# Replacements in a minibinder for a DUF3168 protein

The target was a DUF3168 domain-containing protein from Paenibacillus.

Target sequence: MFAITELVAFVQSVVPYTYYPNEFPVSAEDNSGYVRIHSGTVPSQWTSQRRPSIQIVVRGDNGPAAEKLANTIYEEFHRRHDCQIGDEHILAIFADQSAPLYLGLDDYHRVLYSINFTAIMLSRF

Starting binder: PSEKEKKEKLKELKEKLKKANPIEALIILRKFAQENGEVFQFMLRKMVRQEDGPEFVPNFLDKIDNGELTQEDVEEIIKRIEKIINE

In silico complex, binder last:
Amino acid sequence: MFAITELVAFVQSVVPYTYYPNEFPVSAEDNSGYVRIHSGTVPSQWTSQRRPSIQIVVRGDNGPAAEKLANTIYEEFHRRHDCQIGDEHILAIFADQSAPLYLGLDDYHRVLYSINFTAIMLSRF
Amino acid sequence: PSEKEKKEKLKELKEKLKKANPIEALIILRKFAQENGEVFQFMLRKMVRQEDGPEFVPNFLDKIDNGELTQEDVEEIIKRIEKIINE
């Protein structure tokens, strides 16, 4: 299983932005995001695969710019295949939704979007 | 195993699947995935790069896990294996 820091580095390499692991730190700039790994399917009994769920949240002070970034993340990751995160081979990545999810404004009127994916990870033997 | 040896194993798999009904094919595929894990993953990596591979491969893995193979599925699997062998 890849580490959250390896996932953050991968996401940064595909769609450049400031990403933090798991949550926004107090010191996070307005225009930043976070990446977390959450529940997925149990390991396959037959095929040695895992399907972790990945959430990317982006925050911005400009609504149209935040929306454009969220759509770029969606388009770059949906159906991405045959890639590597850390030492783990990722067979394919799929969006869990048809478009980025608008989460609304936070208390400081910053725009938030969530983009959720499932990765198909081949287990190491 | 070398790529040549992996392709020979896939040729053996293809020949077994051609003679199998969907229930037999499921058993053959499950056994192959467990006993020849490296070759099975080599096959998946090749298949994901084929036409509609990113859609096909996750669905194929689901069908093996759930035990829901049809004759059409087996025929499509054979076709995609053959492309790997002849690459």

All the structures and binding changes described here were predicted by a computational model, not observed in experiments.

1. When L44→W + D65→L was applied to the starting binder, predicted binding fell sharply. L44 had rested against target L91, and D65 had hydrogen-bonded to target S44 and Q49. Tryptophan may have been too bulky, and a leucine side chain cannot hydrogen-bond, but the complex could not be modeled reliably enough to check either idea.

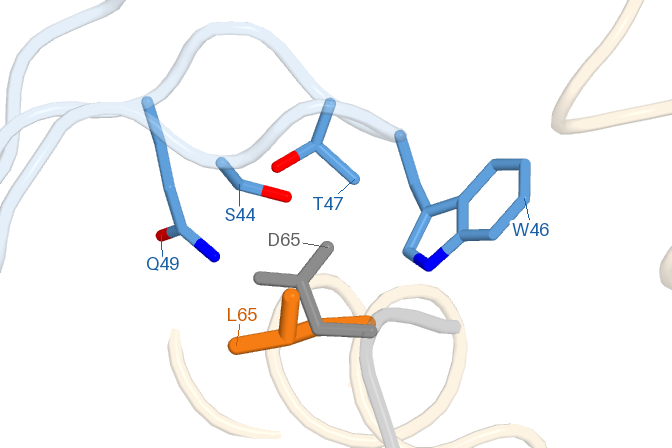
D65→L near target S44, W46, T47 and Q49, with the old side chain gray, the new one orange and target residues blue. Each close-up shows one of several predicted models, with close polar atoms joined by dashes; the description keeps to bonds found in a majority of the models.

2. The modeled complex suggested that R49→Y left binding about level with the running best, still the starting binder. Arginine's salt bridge to target D82 gave way to a hydrogen bond, and the tyrosine lay against target H81 and D82. The trade seemed even, and it was not kept.

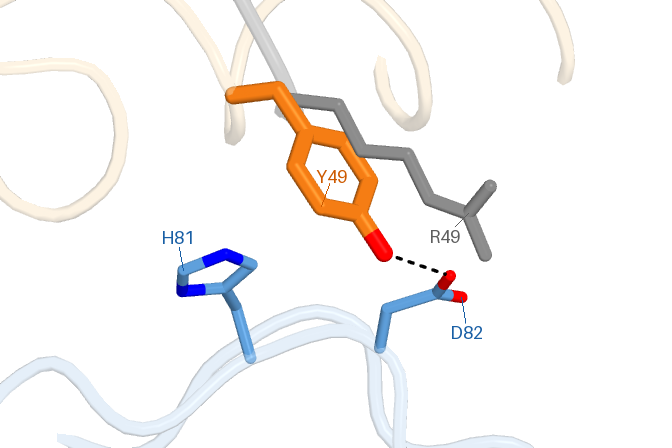
R49→Y beside target H81 and D82.

3. I'd call P54→L a big winner for predicted binding, and it became the running best. In the binder's fourth helix, proline had touched only target F94, whereas leucine also reached target R79 and H81. The longer hydrophobic side chain probably covered this strand surface better. Elsewhere, binder Q34 gained a hydrogen bond to the backbone of target Q45.

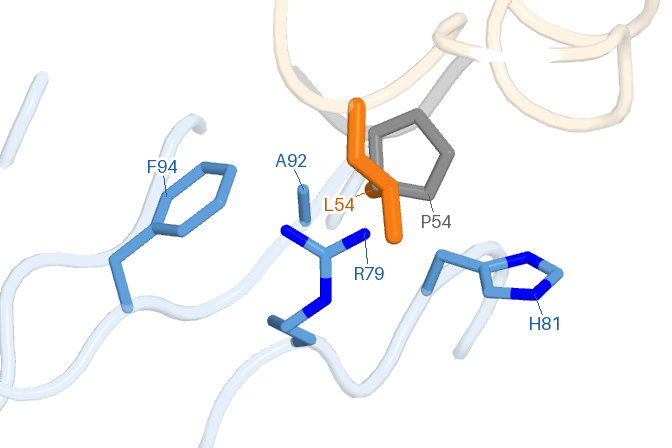
P54→L with target R79, H81, A92 and F94.

4. With A33→H in the second helix, predicted binding went down, so alanine stayed. It had only grazed target W46 and T47, while histidine packed against both and hydrogen-bonded to target S48 and the W46 backbone. However, binder Q34 lost its hold on target Q45 and W46, which may have outweighed the gains here and elsewhere.

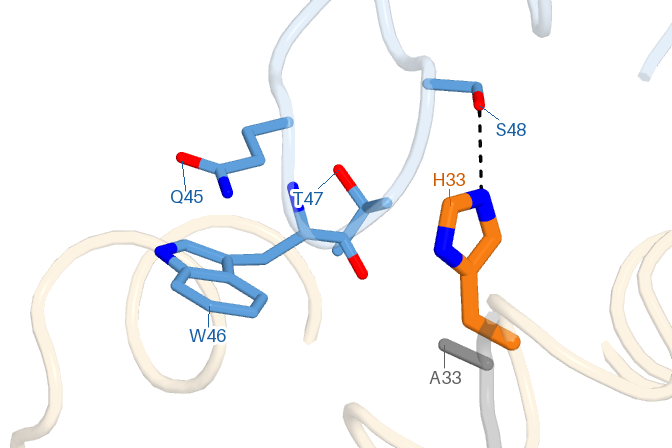
A33→H near target Q45, W46, T47 and S48.

5. Modeling suggested that V48→T + R49→S, in the third helix, made little difference to binding, and neither was kept. Threonine retained valine's contact with target H81 but not L91, and serine gave up the salt bridge to target D82. That bridge appeared to be dispensable.

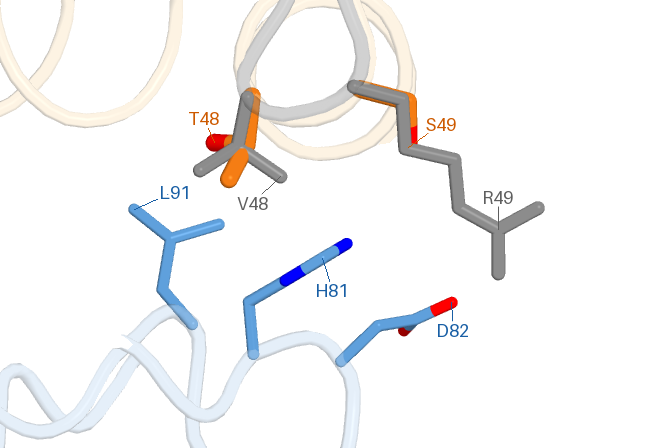
V48→T + R49→S with target H81, D82 and L91.

6. I'd rate Q41→H neutral for predicted binding, and the running best stood. Histidine still touched target L122 but lost glutamine's contact with target F125 and its hydrogen bond to the target S123 backbone. Those interactions near the end of the target chain apparently contributed little.

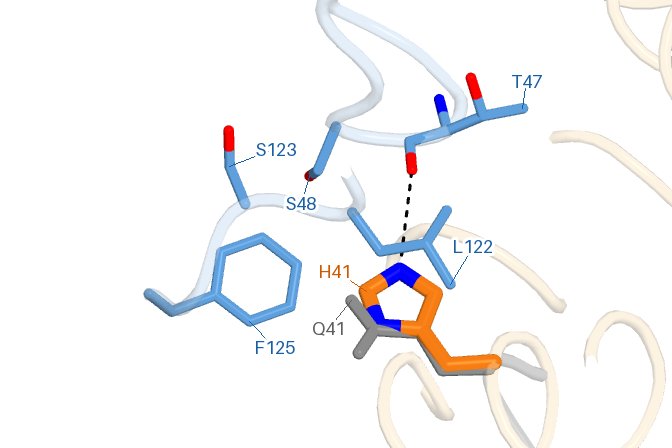
Q41→H near target L122, S123 and F125.

7. When L44→M was applied, predicted binding went up, giving a new running best. Methionine kept leucine's contact with target L91 and extended to target L122, which binder F40 and L61 now met too. A flexible, unbranched side chain may have let this hydrophobic cluster settle together, even though binder V48 slipped off target L91.

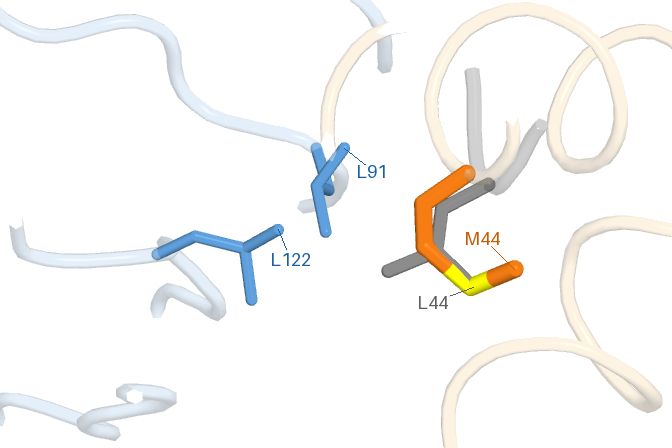
L44→M beside target L91 and L122.

8. The model suggested that L61→V + D65→V greatly loosened binding versus the running best. L61 had sat against target T47, Q49 and L122, while D65 had hydrogen-bonded to target S44, T47 and Q49. No trustworthy arrangement of the new complex emerged. As in design 1, losing D65's polar network was a plausible cause, but the accompanying replacement could also have been responsible.

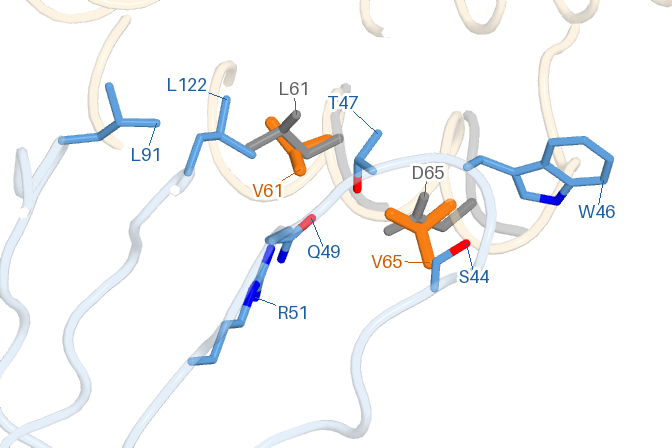
L61→V + D65→V with target S44, T47, Q49 and L122.

9. I'd call F40→I a draw for predicted binding, and F40 stayed. Its ring had spanned target T47 and L122, whereas isoleucine only brushed L122, and binder M44 lost that contact as well. The contacts did not explain why this thinner packing cost so little.

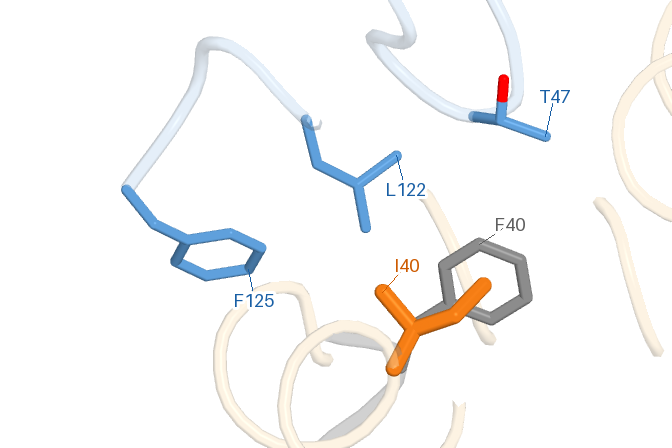
F40→I near target T47, L122 and F125.

10. With P58→M in the fourth helix, predicted binding dropped steeply. Methionine met target F94 and I120 as proline had, but the backbone hydrogen bond to target R51 disappeared. Binder D62 and D65 also lost hydrogen bonds to target Q49 and T47, respectively. Proline's rigid ring may have held this stretch in position for those bonds.

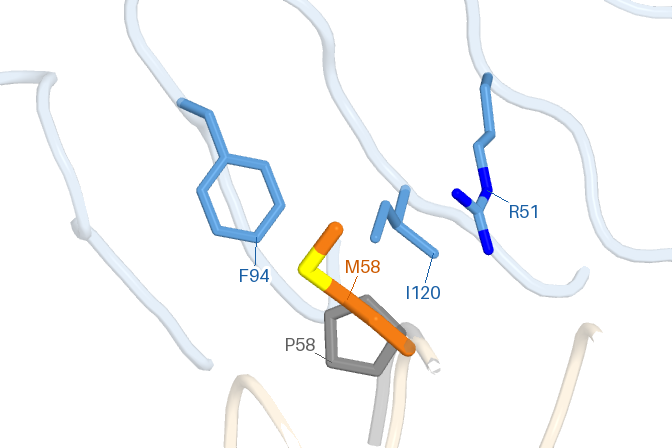
P58→M with target R51, F94 and I120.

11. The modeled complex suggested that R30→V, in the second helix, weakened binding severely. Both side chains touched target W46, but with valine, binder Q34 lost its contacts with target Q45 and W46. A long, positively charged arginine can lie across a tryptophan ring, and short, branched valine probably could not stand in for it.

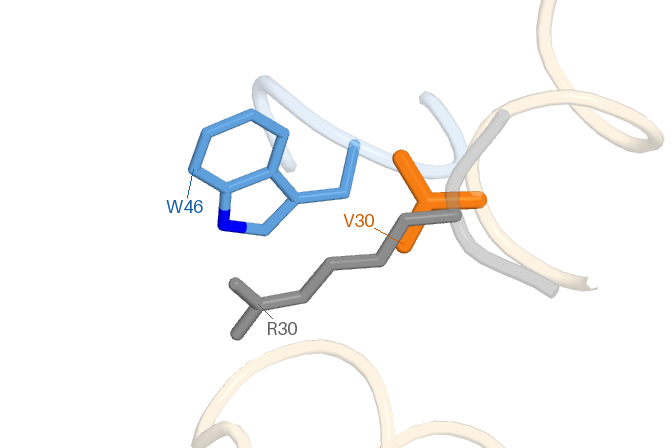
R30→V beside target W46.

12. I'd judge D62→M neutral for predicted binding, and it was not carried forward. Aspartate had formed a salt bridge with target R51 and a hydrogen bond with target Q49, while methionine simply lay against R51. That packing, perhaps helped by a new hydrogen bond from binder Q41 to the target L122 backbone, may have offset the polar losses.

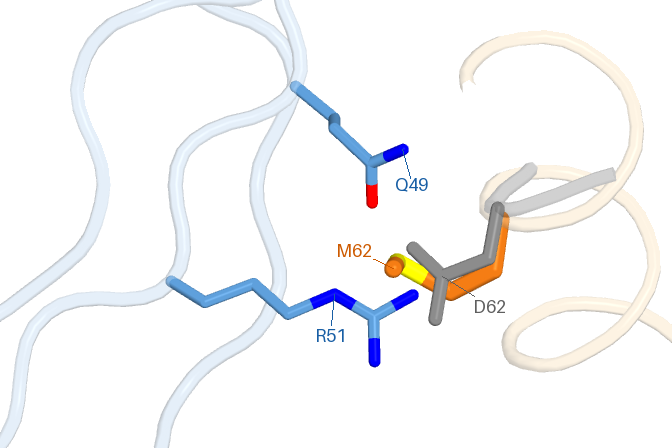
D62→M near target Q49 and R51.

13. When G37→P + Q41→Y was applied to the third helix, predicted binding stayed about flat. Glycine had scarcely reached target R124, and proline now met target F125. Tyrosine spread beyond glutamine's contact with target L122 onto H89, L91 and F125. Losses elsewhere, including binder R45's salt bridge to target D82, may have canceled any benefit, and the pair was dropped.

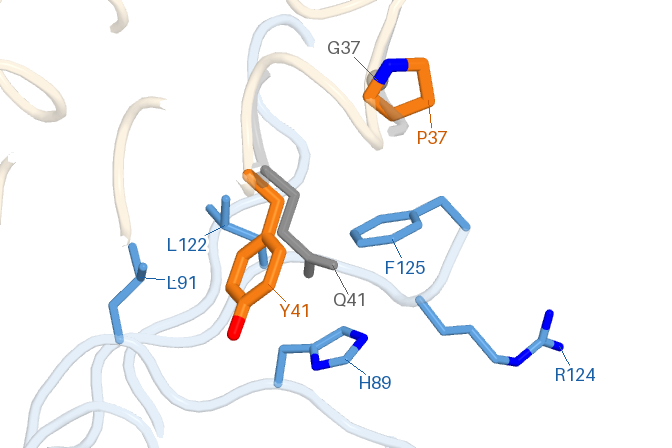
G37→P + Q41→Y with target H89, L91, L122, R124 and F125.

14. Modeling suggested that R30→K + M44→I loosened binding versus the running best. Lysine still touched target W46, and isoleucine still met target L91 and L122, but binder F40 came off L122 and binder R45 lost its bridge to target D82. Either the loss of arginine's flat guanidinium group or isoleucine's branching could have been the cause.

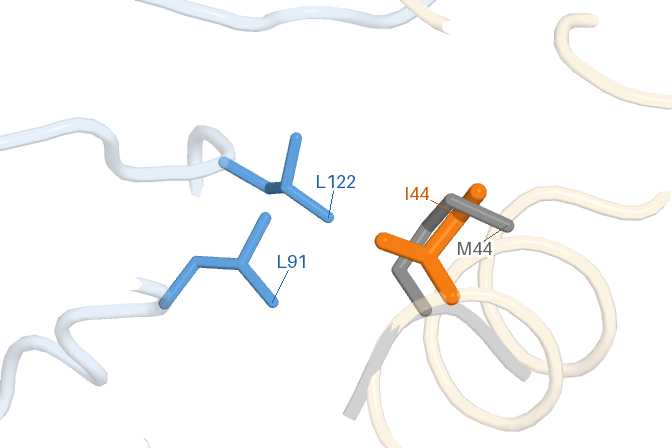
M44→I beside target L91 and L122.

15. I'd call Q41→S neutral for predicted binding, and glutamine stayed. The small serine hardly reached target L122, where glutamine had packed. Together with the histidine and tyrosine results, this suggested that little depended on binder position 41.

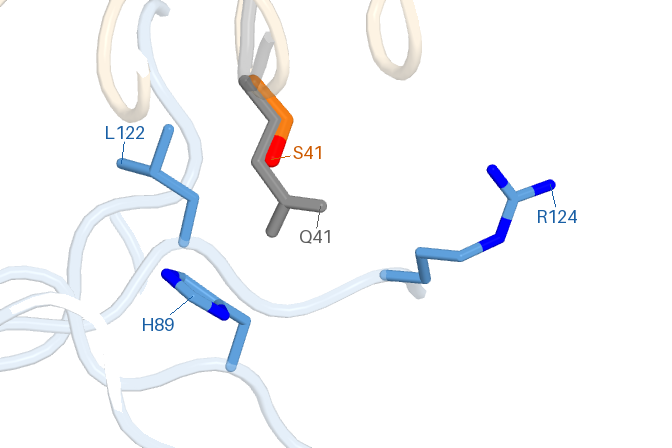
Q41→S near target H89, L122 and R124.

16. With R30→Y + Q34→V applied, predicted binding went far down. Both positions still contacted target W46, but valine could not make glutamine's hydrogen bond to the target Q45 backbone. The two effects could not be separated, though merely touching W46 again seemed insufficient.

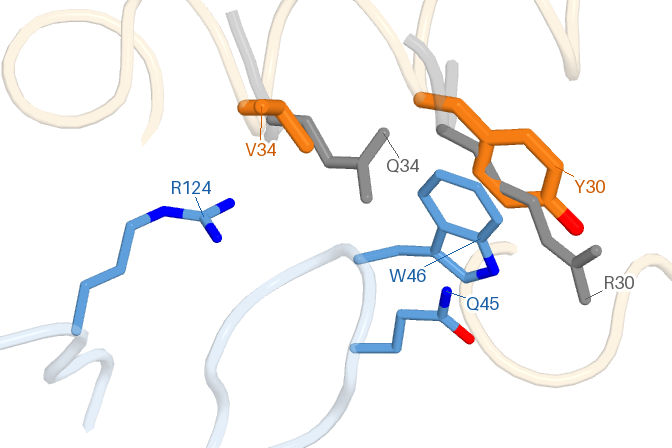
R30→Y + Q34→V with target Q45, W46 and R124.

17. The modeled complex suggested that R49→S + I77→T tightened binding, and the pair entered the running best. Serine gave up arginine's salt bridge to target D82 and only skimmed target H81 and D82. Binder position 77, in the fifth helix, had no lasting target contact before or after. The contacts did not explain the gain, and neither replacement was tested alone.

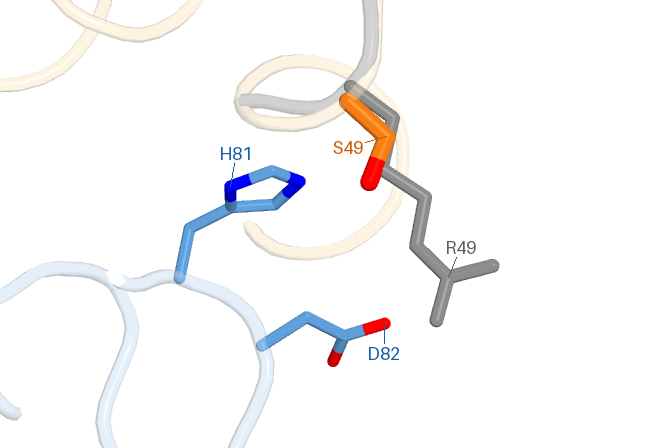
R49→S beside target H81 and D82.

18. I'd call Q41→Y + D62→Y a loser for predicted binding. Y41 added a hydrogen bond to target H89 and packing against target L91 and F125. Y62 sat almost clear of target Q49 and R51, forfeiting aspartate's bonds to them, and binder D65 lost part of its grip on target T47. Position 62 seemed the likelier cause, since tyrosine lacked even methionine's packing on R51, but this design could not isolate it.

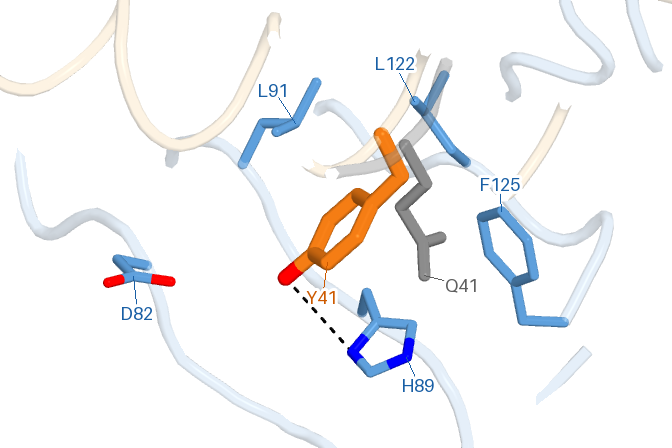
Q41→Y with target D82, H89, L91, L122 and F125.

The best overall was design 17, which carried L44→M + R49→S + P54→L + I77→T. Its interface was modeled with confidence, and it was predicted to bind far better than the starting binder.

Final binder: PSEKEKKEKLKELKEKLKKANPIEALIILRKFAQENGEVFQFMMRKMVSQEDGLEFVPNFLDKIDNGELTQEDVEETIKRIEKIINE

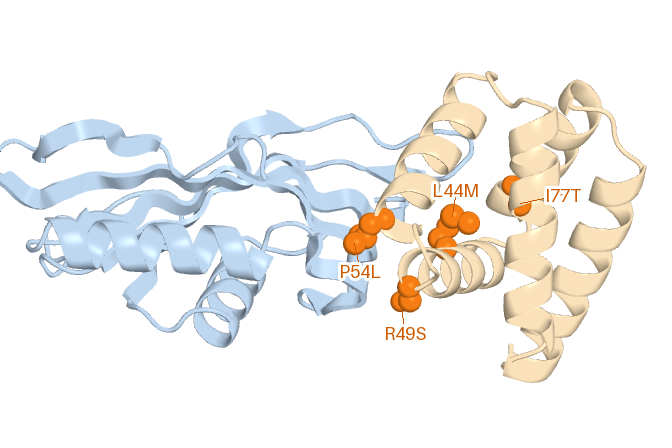
The whole final complex, with the target pale blue, the binder pale orange and side chains that differ from the start as orange spheres.

On the target's strands, the predictions favored well-fitted hydrophobic side chains: binder L54 against target R79, H81 and F94, and flexible M44 against target L91 and L122. They also favored proline at binder position 58, beside target R51, F94 and I120. At the target's S44 to T47 loop, they favored keeping binder R30 on W46, binder Q34 bonded to the Q45 backbone, and binder L61 and D65 for packing and hydrogen bonds, although Q34, L61 and D65 were only replaced in pairs.

Binder positions 40, 41 and 49 were more forgiving, and position 62 accepted methionine. The predictions argued against valine at 30, histidine at 33, methionine at 58, and the combinations that put a hydrophobic residue at 65 or tryptophan or isoleucine at 44. Extra contacts did not reliably improve predicted binding, especially when they came at the expense of the existing hold on the target's W46 loop.